# Reshaping a nanobody against a dephospho-CoA kinase

The starting design was a 126-residue nanobody, modelled with all three of its binding loops (CDRs) against the GTP-dependent dephospho-CoA kinase of *Methanospirillum hungatei* JF-1. All structures and effects on binding described here were computed, not measured in a laboratory.

Target sequence: MRILPARHRQLFKEPFGTLFHSFEEVLKFLPGKTVFSVGDVVTANLLRAGRPPEVAIVDGHTMRQPYPGVNIPEYHQLLVKNPAGGLTEDLIDATQIAASRQGTVIQVEGEEDLAVVPLAMHAPLGTVILYGQPGEGVVLLSITPAMKKRAEELFTCFEEVSTPTAREVFNI

Starting nanobody: EVQLVESGGGLVQPGGSLRLSCAASGRPISYYTMAWYRQAPGKGRELVAGISLLDRTNYADSVKGRFTISRDNAKNTLYLQMNSLRPEDTAVYYCAATPWLLSRGRRYYESDFDYWGQGTLVTVSS

A model of the two together, with the target as the first chain:
């Protein structure tokens, strides 16, 4: 598993993309695009708008409660564990599979927020990734060569856990 | 929902070979991590072999070098080629599937598998 050190967390507090005040504002940018979503709220909003994402990454909870409206049962359901504060190898591999296969929901046991980084690395050029900024709105990330390079740079901020005890705790 | 049906079990002499098949329906097997489990009389169910969504294989130490797991996504079928069979290989063999991505460094726990076949009996005896 890769952990995000505290010294790098400030890089992830700024929107990775363009922040919009409301979900309604992003709908006009979606026609003709492949759309991926990260987070239960943004995924539910896409479904309500009749525009299902080609890939969704969800944990099925908001505020530690089940979050209804994120069910796309016809999609490939891919389950991974991802403890808070990092990225597991399984979640990284799942973003690669989902980006190429599409029609996929990644169901995360744990925290899914940081998955936007490897998802952006693997997404096809021209893809739009949407994710929620809690209390602030929705971020729209357009996948360009420059944006993929930035996602790769952000990914280098994660440090692999070298101790067997840390690996055993996460059971990855 | 994926449904799994095993076949190919039977009676075989020590040193012989069998190929087990697991035919899947309802969903593509390419969506699942797949495994073979076995249960000998009076024992718990144990992992024999697994194959991940990325086609990474793993084997129980007792079968390594003798058994080969594979799948044919076009036929929607999982296989277990069993060579150099021994009396201790006598068991009911089960095909199992899970939507969990059990790739690198993750152990295949029986409780991670949601879909099971009904099993096929393999008897290795003179």
């Amino acid at each position: 598993m890769r952990i995000l050190p505290a010294r790098h967390r400030q890089l992830f507090k700024e929107p990775f993309g363009t922040l919009f005040h409301s979900f309604e504002e992003v709908l006009k940018f979606l026609p003709g695009k492949t759309v991926f979503s990260v987070g239960d709220v943004v995924t539910a909003n896409l479904l309500r708008a009749g525009r299902p994402p080609e890939v969704a990454i969800v944990d099925g909870h908001t505020m530690r409660q089940p979050y209804p409206g994120v069910n796309i049962p016809e999609y490939h359901q891919l389950l991974v564990k991802n403890p808070a504060g990092g990225l597991t190898e399984d979640l990284i591999d799942a973003t690669q599979i989902a980006a190429s296969r599409q029609g996929t929901v990644i169901q995360v046991e744990g925290e899914e927020d940081l998955a936007v980084v490897p998802l952006a690395m693997h997404a096809p050029l021209g893809t739009v990734i949407l994710y929620g900024q809690p209390g602030e709105g929705v971020v729209l990330l357009s996948i360009t060569p420059a944006m993929k390079k930035r996602a790769e740079e952000l990914f280098t901020c994660f440090e692999e856990v070298s101790t067997p005890t840390a690996r055993e705790v996460f059971n990855i | 929902e994926v449904q799994l049906v095993e076949s190919g079990g039977g009676l075989v002499q020590p040193g012989g070979s069998l190929r087990l098949s697991c035919a899947a329906s309802g969903r593509p097997i390419s969506y699942y991590t797949m495994a073979w489990y076995r249960q000998a009389p009076g024992k718990g169910r144990e992992l024999v072999a697994g194959i991940s969504l990325l086609d990474r294989t793993n084997y129980a130490d007792s079968v390594k070098g003798r058994f080969t797991i594979s799948r044919d996504n076009a036929k929607n079928t999982l296989y277990l080629q069993m060579n150099s069979l021994r009396p201790e290989d006598t068991a009911v063999y089960y095909c199992a599937a899970t939507p969990w991505l059990l790739s690198r460094g993750r152990r295949y726990y029986e409780s991670d598998f949601d879909y099971w076949g009904q099993g096929t009996l393999v008897t290795v005896s003179s």

Numbering runs sequentially along each chain and follows no antibody scheme. Target residues are always labelled as such, and all others belong to the nanobody.

CDR3 lay along a target strand, where P99 and L101 made backbone hydrogen bonds with target L79. S103 and R104 faced the acidic side of a neighboring helix, which carried target D90 and D93. From CDR2, L54 rested on the same helix, while in CDR1, S30 met target R101 and Y31 met target H76.

Each mutant was made from the best design so far, the incumbent, and its swaps were carried forward only if it displaced that design.

## CDR3 and the target strand

The L101V mutant was expected to bind far more tightly than the starting design, and it became the incumbent. Leucine had lain between strand and helix, touching target L78, V80, D90, D93, A94 and I97. Valine kept the backbone bond to target L79 and the packing against target L78, D90 and A94. The nanobody shifted, so that R104 lost its salt bridge to target D93, while R106 moved away from target K81 and paired with target D90. The short, branched valine may have allowed a better seating of the whole loop than leucine did.

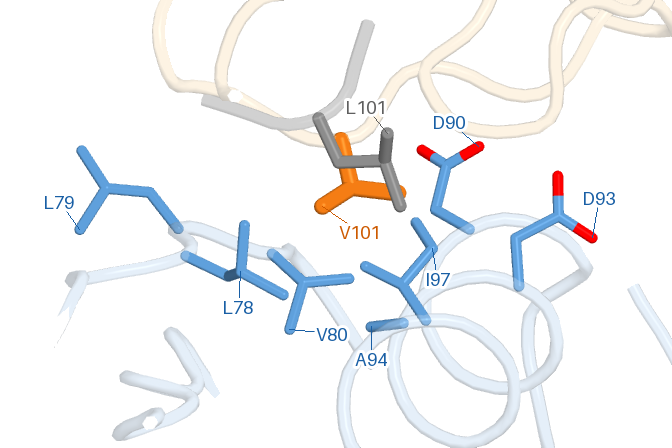
L101V beside target L78, L79, D90 and A94, with the old side chain in gray, the new one in orange and target residues in blue. In every panel, a dashed line is a polar contact in that particular model; the description keeps to bonds found in a majority of the models.

When W100R was introduced into the incumbent, predicted binding held steady. Tryptophan had covered target L79, V80, K81 and E109. Arginine still lay on target L79 and formed a salt bridge with target E109, but it also approached the positive target K81. The new charge pair may have roughly offset that repulsion and the lost packing.

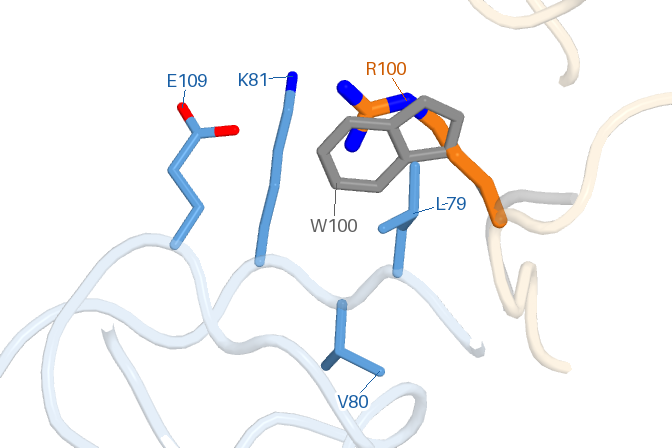
W100R with target L79, V80, K81 and E109.

By the model's account, W100R/Y109R was a non-event for binding. R100 again exchanged broad packing for a salt bridge to target E109. The nanobody's own position 109 went from grazing target E168 to hydrogen bonding with target N171, with no evident benefit.

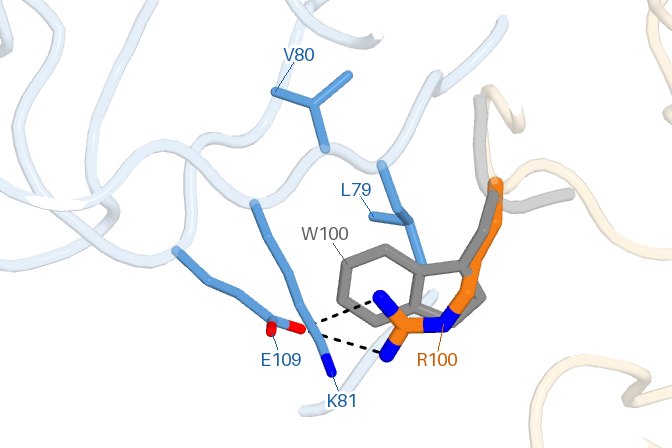
The W100R swap of the double mutant, with target L79, V80, K81 and E109.

In essence, Y109R alone moved predicted binding nowhere. Tyrosine had only brushed target E168, and arginine found no lasting partner, which suggested a peripheral position. L101V remained the incumbent.

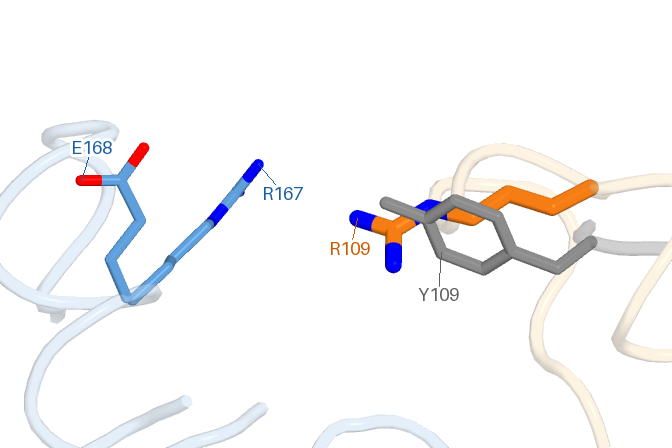
Y109R with target R167 and E168.

## CDR2 and the target helix

The R56K mutant was expected to bind about as well as the incumbent. Arginine had made a salt bridge to target D93 and a hydrogen bond to target Q96, whereas lysine scarcely reached either. Polar contacts at a protein surface compete with water, which may be why their loss cost so little.

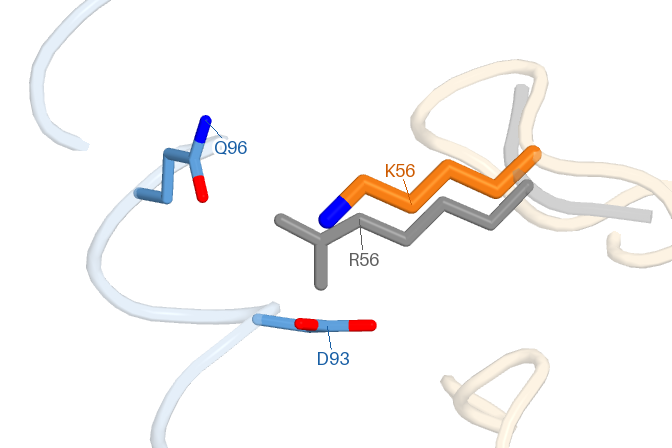
R56K with target D93 and Q96.

When L53P/Y109R was introduced, predicted binding improved, and both swaps passed into the new incumbent. Like leucine, proline rested on target I97 and hydrogen bonded through its backbone to target R101, while R109 had no stable contact. The pose shifted, bringing P28 against target H76, R56 against target D93, and Y31 into a hydrogen bond with the backbone of target R101. Because Y109R alone had been neutral, L53P was the likelier cause. Proline restricts backbone motion and may have held CDR2 in a favorable shape.

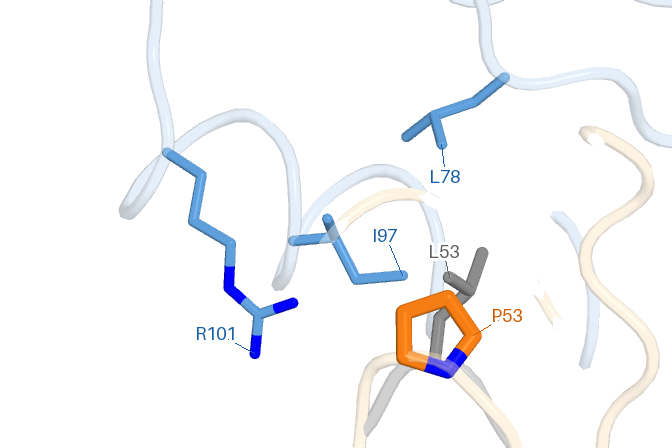
L53P with target L78, I97 and R101.

As modelled, P53Y/R56K was a large loss for binding. Tyrosine touched target L78 as well as target I97, but gave up the backbone bond to target R101. Lysine kept the salt bridge to target D93. Farther off, P28 left target H76 and P99 lost its backbone pairing with target L79. A bulky ring might have levered the loops out of place, although this mutant alone could not separate the two swaps.

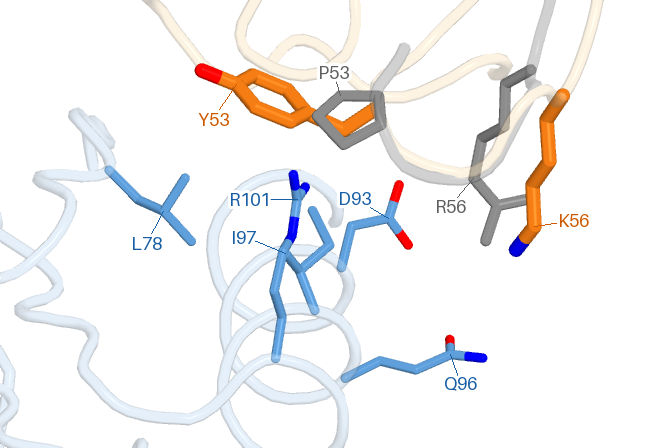
P53Y/R56K with target L78, D93, Q96, I97 and R101.

Made singly in this incumbent, R56K pushed predicted binding neither up nor down. Lysine lost arginine's packing against target D93 but preserved the salt bridge. This pointed to P53Y as the main source of the preceding loss.

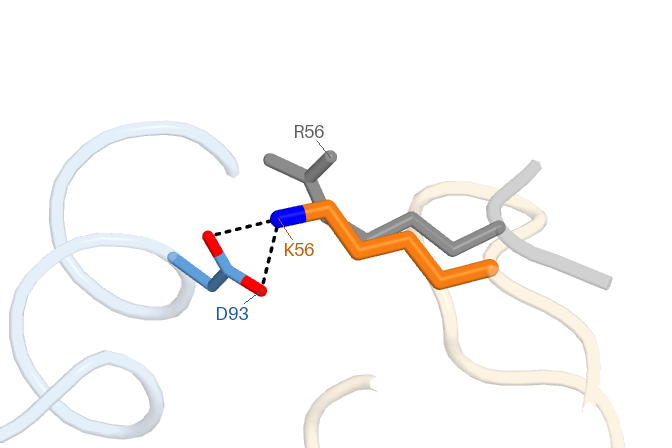
R56K with target D93.

The R56H mutant was predicted to bind about as tightly as the incumbent. Histidine made only glancing contact with target D93, so the salt bridge again appeared dispensable. The incumbent remained L53P/V101 with R109, and kept its R56.

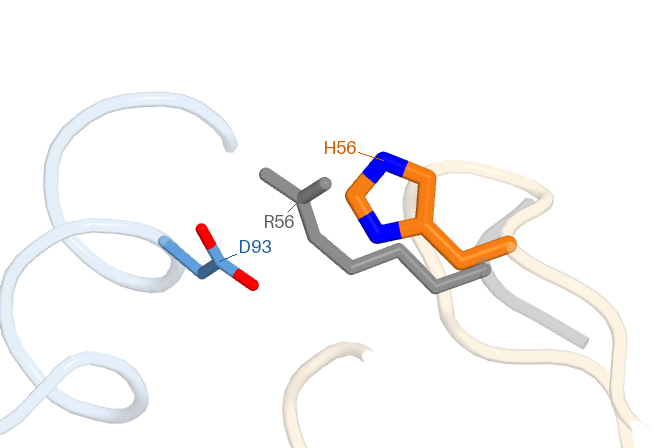
R56H with target D93.

## The center and flanks of CDR3

When R106W was introduced, predicted binding probably declined. Arginine had paired with target D90, despite lying near the like charge of target K81. Tryptophan lay instead against target T163 and P164, near the end of the chain, and R107 took over the salt bridge to target D90. The rearranged loop may have been a poorer fit for all its new contacts.

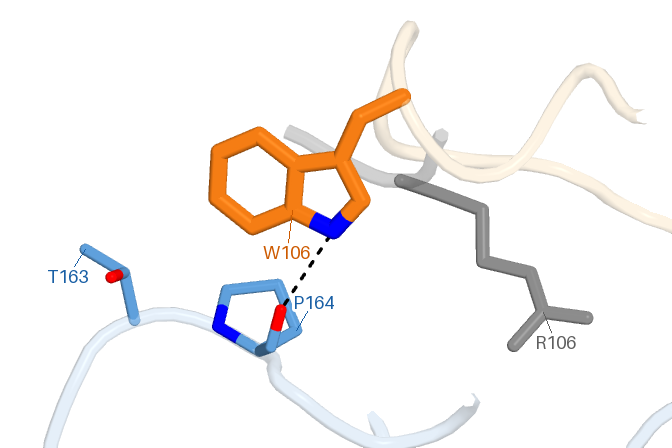
R106W with target T163 and P164, the old binder laid onto the new pose.

In the model's view, W100M was a loss for binding. Methionine touched target M63 and L79 but abandoned target V80, K81 and E109. Arginine had also surrendered packing here, but had gained a salt bridge in return. Methionine, lacking both a broad ring and a charge, apparently offered too little compensation.

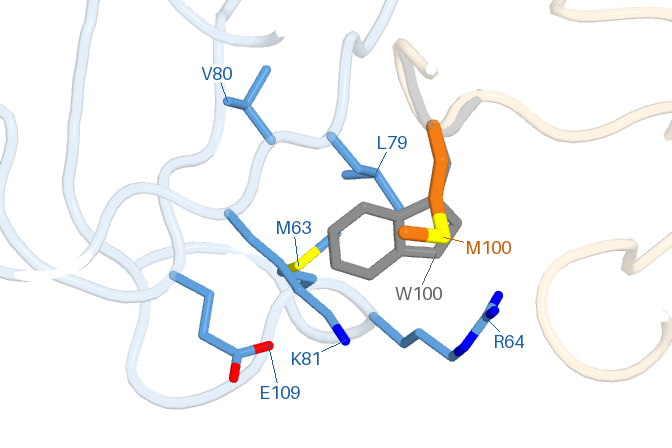
W100M with target M63, L79, V80, K81 and E109.

In effect, R109E left predicted binding where it was. Neither side chain held a steady contact, and this indifference to charge reversal fitted a position at the margin. W100 also slipped off target E109, so that contact alone seemed unlikely to explain the value of tryptophan.

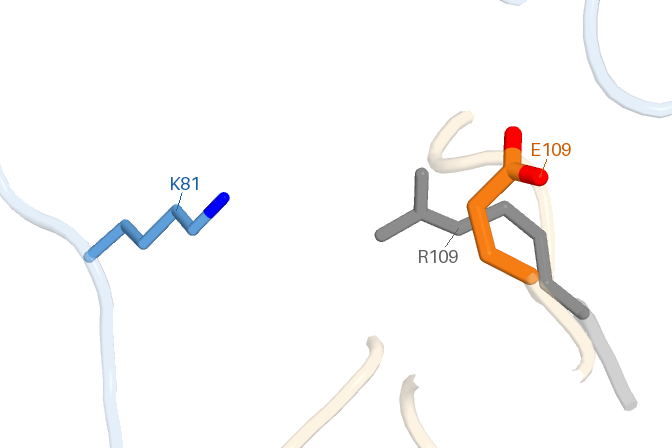
R109E with target K81.

The P99L/V101Y mutant was expected to bind about as well as the incumbent. Both positions retained their backbone bonds to target L79, and leucine added packing against target Q77. Tyrosine lost valine's contacts with target L78, V80 and A94 but hydrogen bonded to target D93. Position 101 could therefore hold a large residue, at least alongside L99, though either swap might have masked an effect of the other.

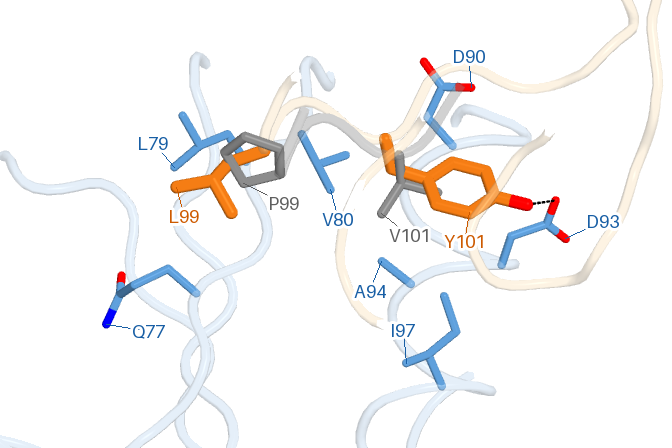
P99L/V101Y with target Q77, L79, D90, D93 and I97.

## CDR1 and the CDR3 contact with the acidic patch

When Y31T was introduced, predicted binding fell sharply. Tyrosine had lain against target H76 and R101 and hydrogen bonded to the latter's backbone. Threonine touched both, along with target L78 and I97, but lacked that bond, and S30 also lost its backbone bond to target R101. Touching more residues evidently did not ensure a better fit. A flat ring may suit the planar histidine and arginine groups in a way that threonine cannot.

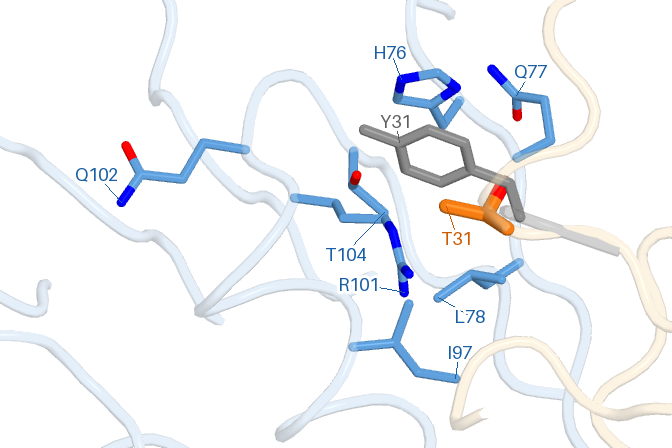
Y31T with target H76, L78, I97 and R101.

Judged by the prediction, S103A made no real difference to binding. Serine had hydrogen bonded with target E89, D90 and D93. Alanine kept just the backbone bond to target D90 and nestled against target E89 and D90. Either the hydroxyl contributed little, or new framework contacts with target F170 and I172 made up for it.

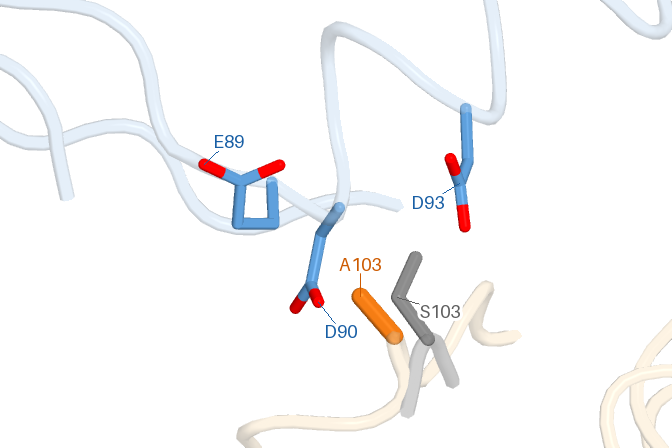
S103A with target E89, D90 and D93.

On balance, R27G probably pushed predicted binding downward. Arginine had only skimmed target Y75 and H76, and glycine held no contact, so the local contacts did not explain the result. Glycine's flexibility might have loosened CDR1.

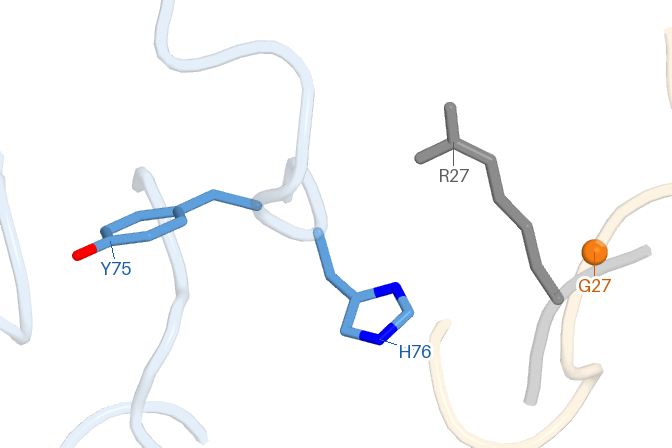
R27G with target Y75 and H76.

The Y31F mutant was predicted to bind more tightly than the incumbent, and replaced it. Phenylalanine gave up the hydrogen bond to the backbone of target R101, kept the packing against target H76 and R101, and added target L78. Read together with Y31T, this suggested that the ring was the useful part of tyrosine, and that it settled better beside the nonpolar leucine without a hydroxyl.

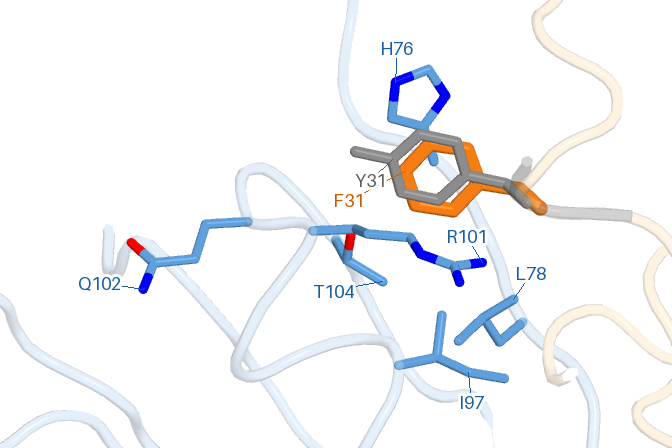
Y31F with target H76, L78, I97 and R101.

When P99W/S103E was introduced, predicted binding declined steeply. P99 had paired with target L79, and S103 had bonded to target E89, D90 and D93. The mutant could not be placed reliably on the target, so no new contacts could be read. Glutamate may have been repelled by the acidic patch, or tryptophan may have crowded the strand, but neither swap was tested alone.

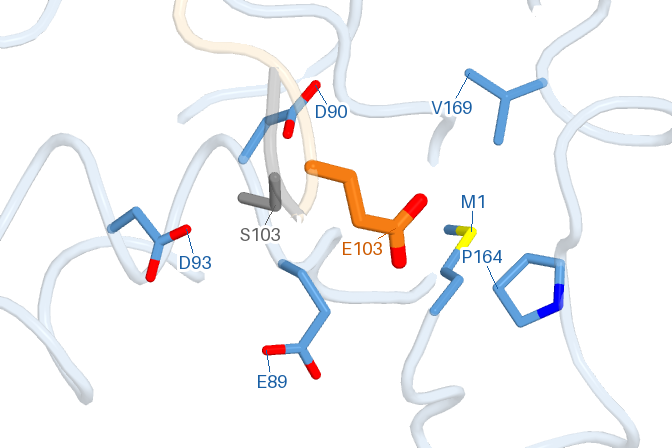
The S103E swap of the double mutant, with target E89, D90 and D93.

## The interface as a whole

The best design overall was Y31F/L53P/L101V/Y109R. It was predicted to bind far better than the starting nanobody, and its interface was modelled with confidence.

Final nanobody: EVQLVESGGGLVQPGGSLRLSCAASGRPISFYTMAWYRQAPGKGRELVAGISPLDRTNYADSVKGRFTISRDNAKNTLYLQMNSLRPEDTAVYYCAATPWVLSRGRRYRESDFDYWGQGTLVTVSS

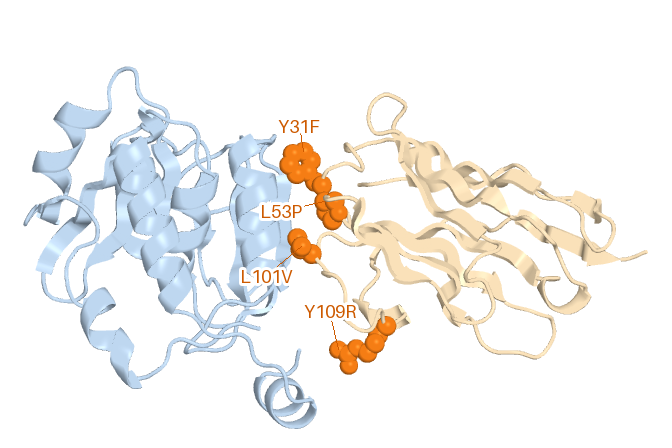
The final complex, with the target in pale blue, the nanobody in pale orange and the side chains changed by Y31F/L53P/L101V/Y109R as orange spheres.

The predictions favored a binder that paired its backbone at positions 99 and 101 with target L79 and surrounded that pairing with well-fitted nonpolar side chains. Valine was much preferred to leucine at 101, between strand and helix. Position 100 called for the broad ring of tryptophan, or an arginine able to reach target E109. Position 31 favored an aromatic ring, best of all phenylalanine, against target H76, L78 and R101, and position 53 appeared to favor proline against target I97.

Polar side chains at 56 and 109 could be exchanged with little predicted effect, and 103 accepted serine or alanine. The predictions argued against threonine at 31, methionine at 100 and the P99W/S103E pair, and by inference against a bulky ring at 53. With less certainty, they favored keeping arginine at 27 over glycine, and arginine at 106, beside target D90, over tryptophan.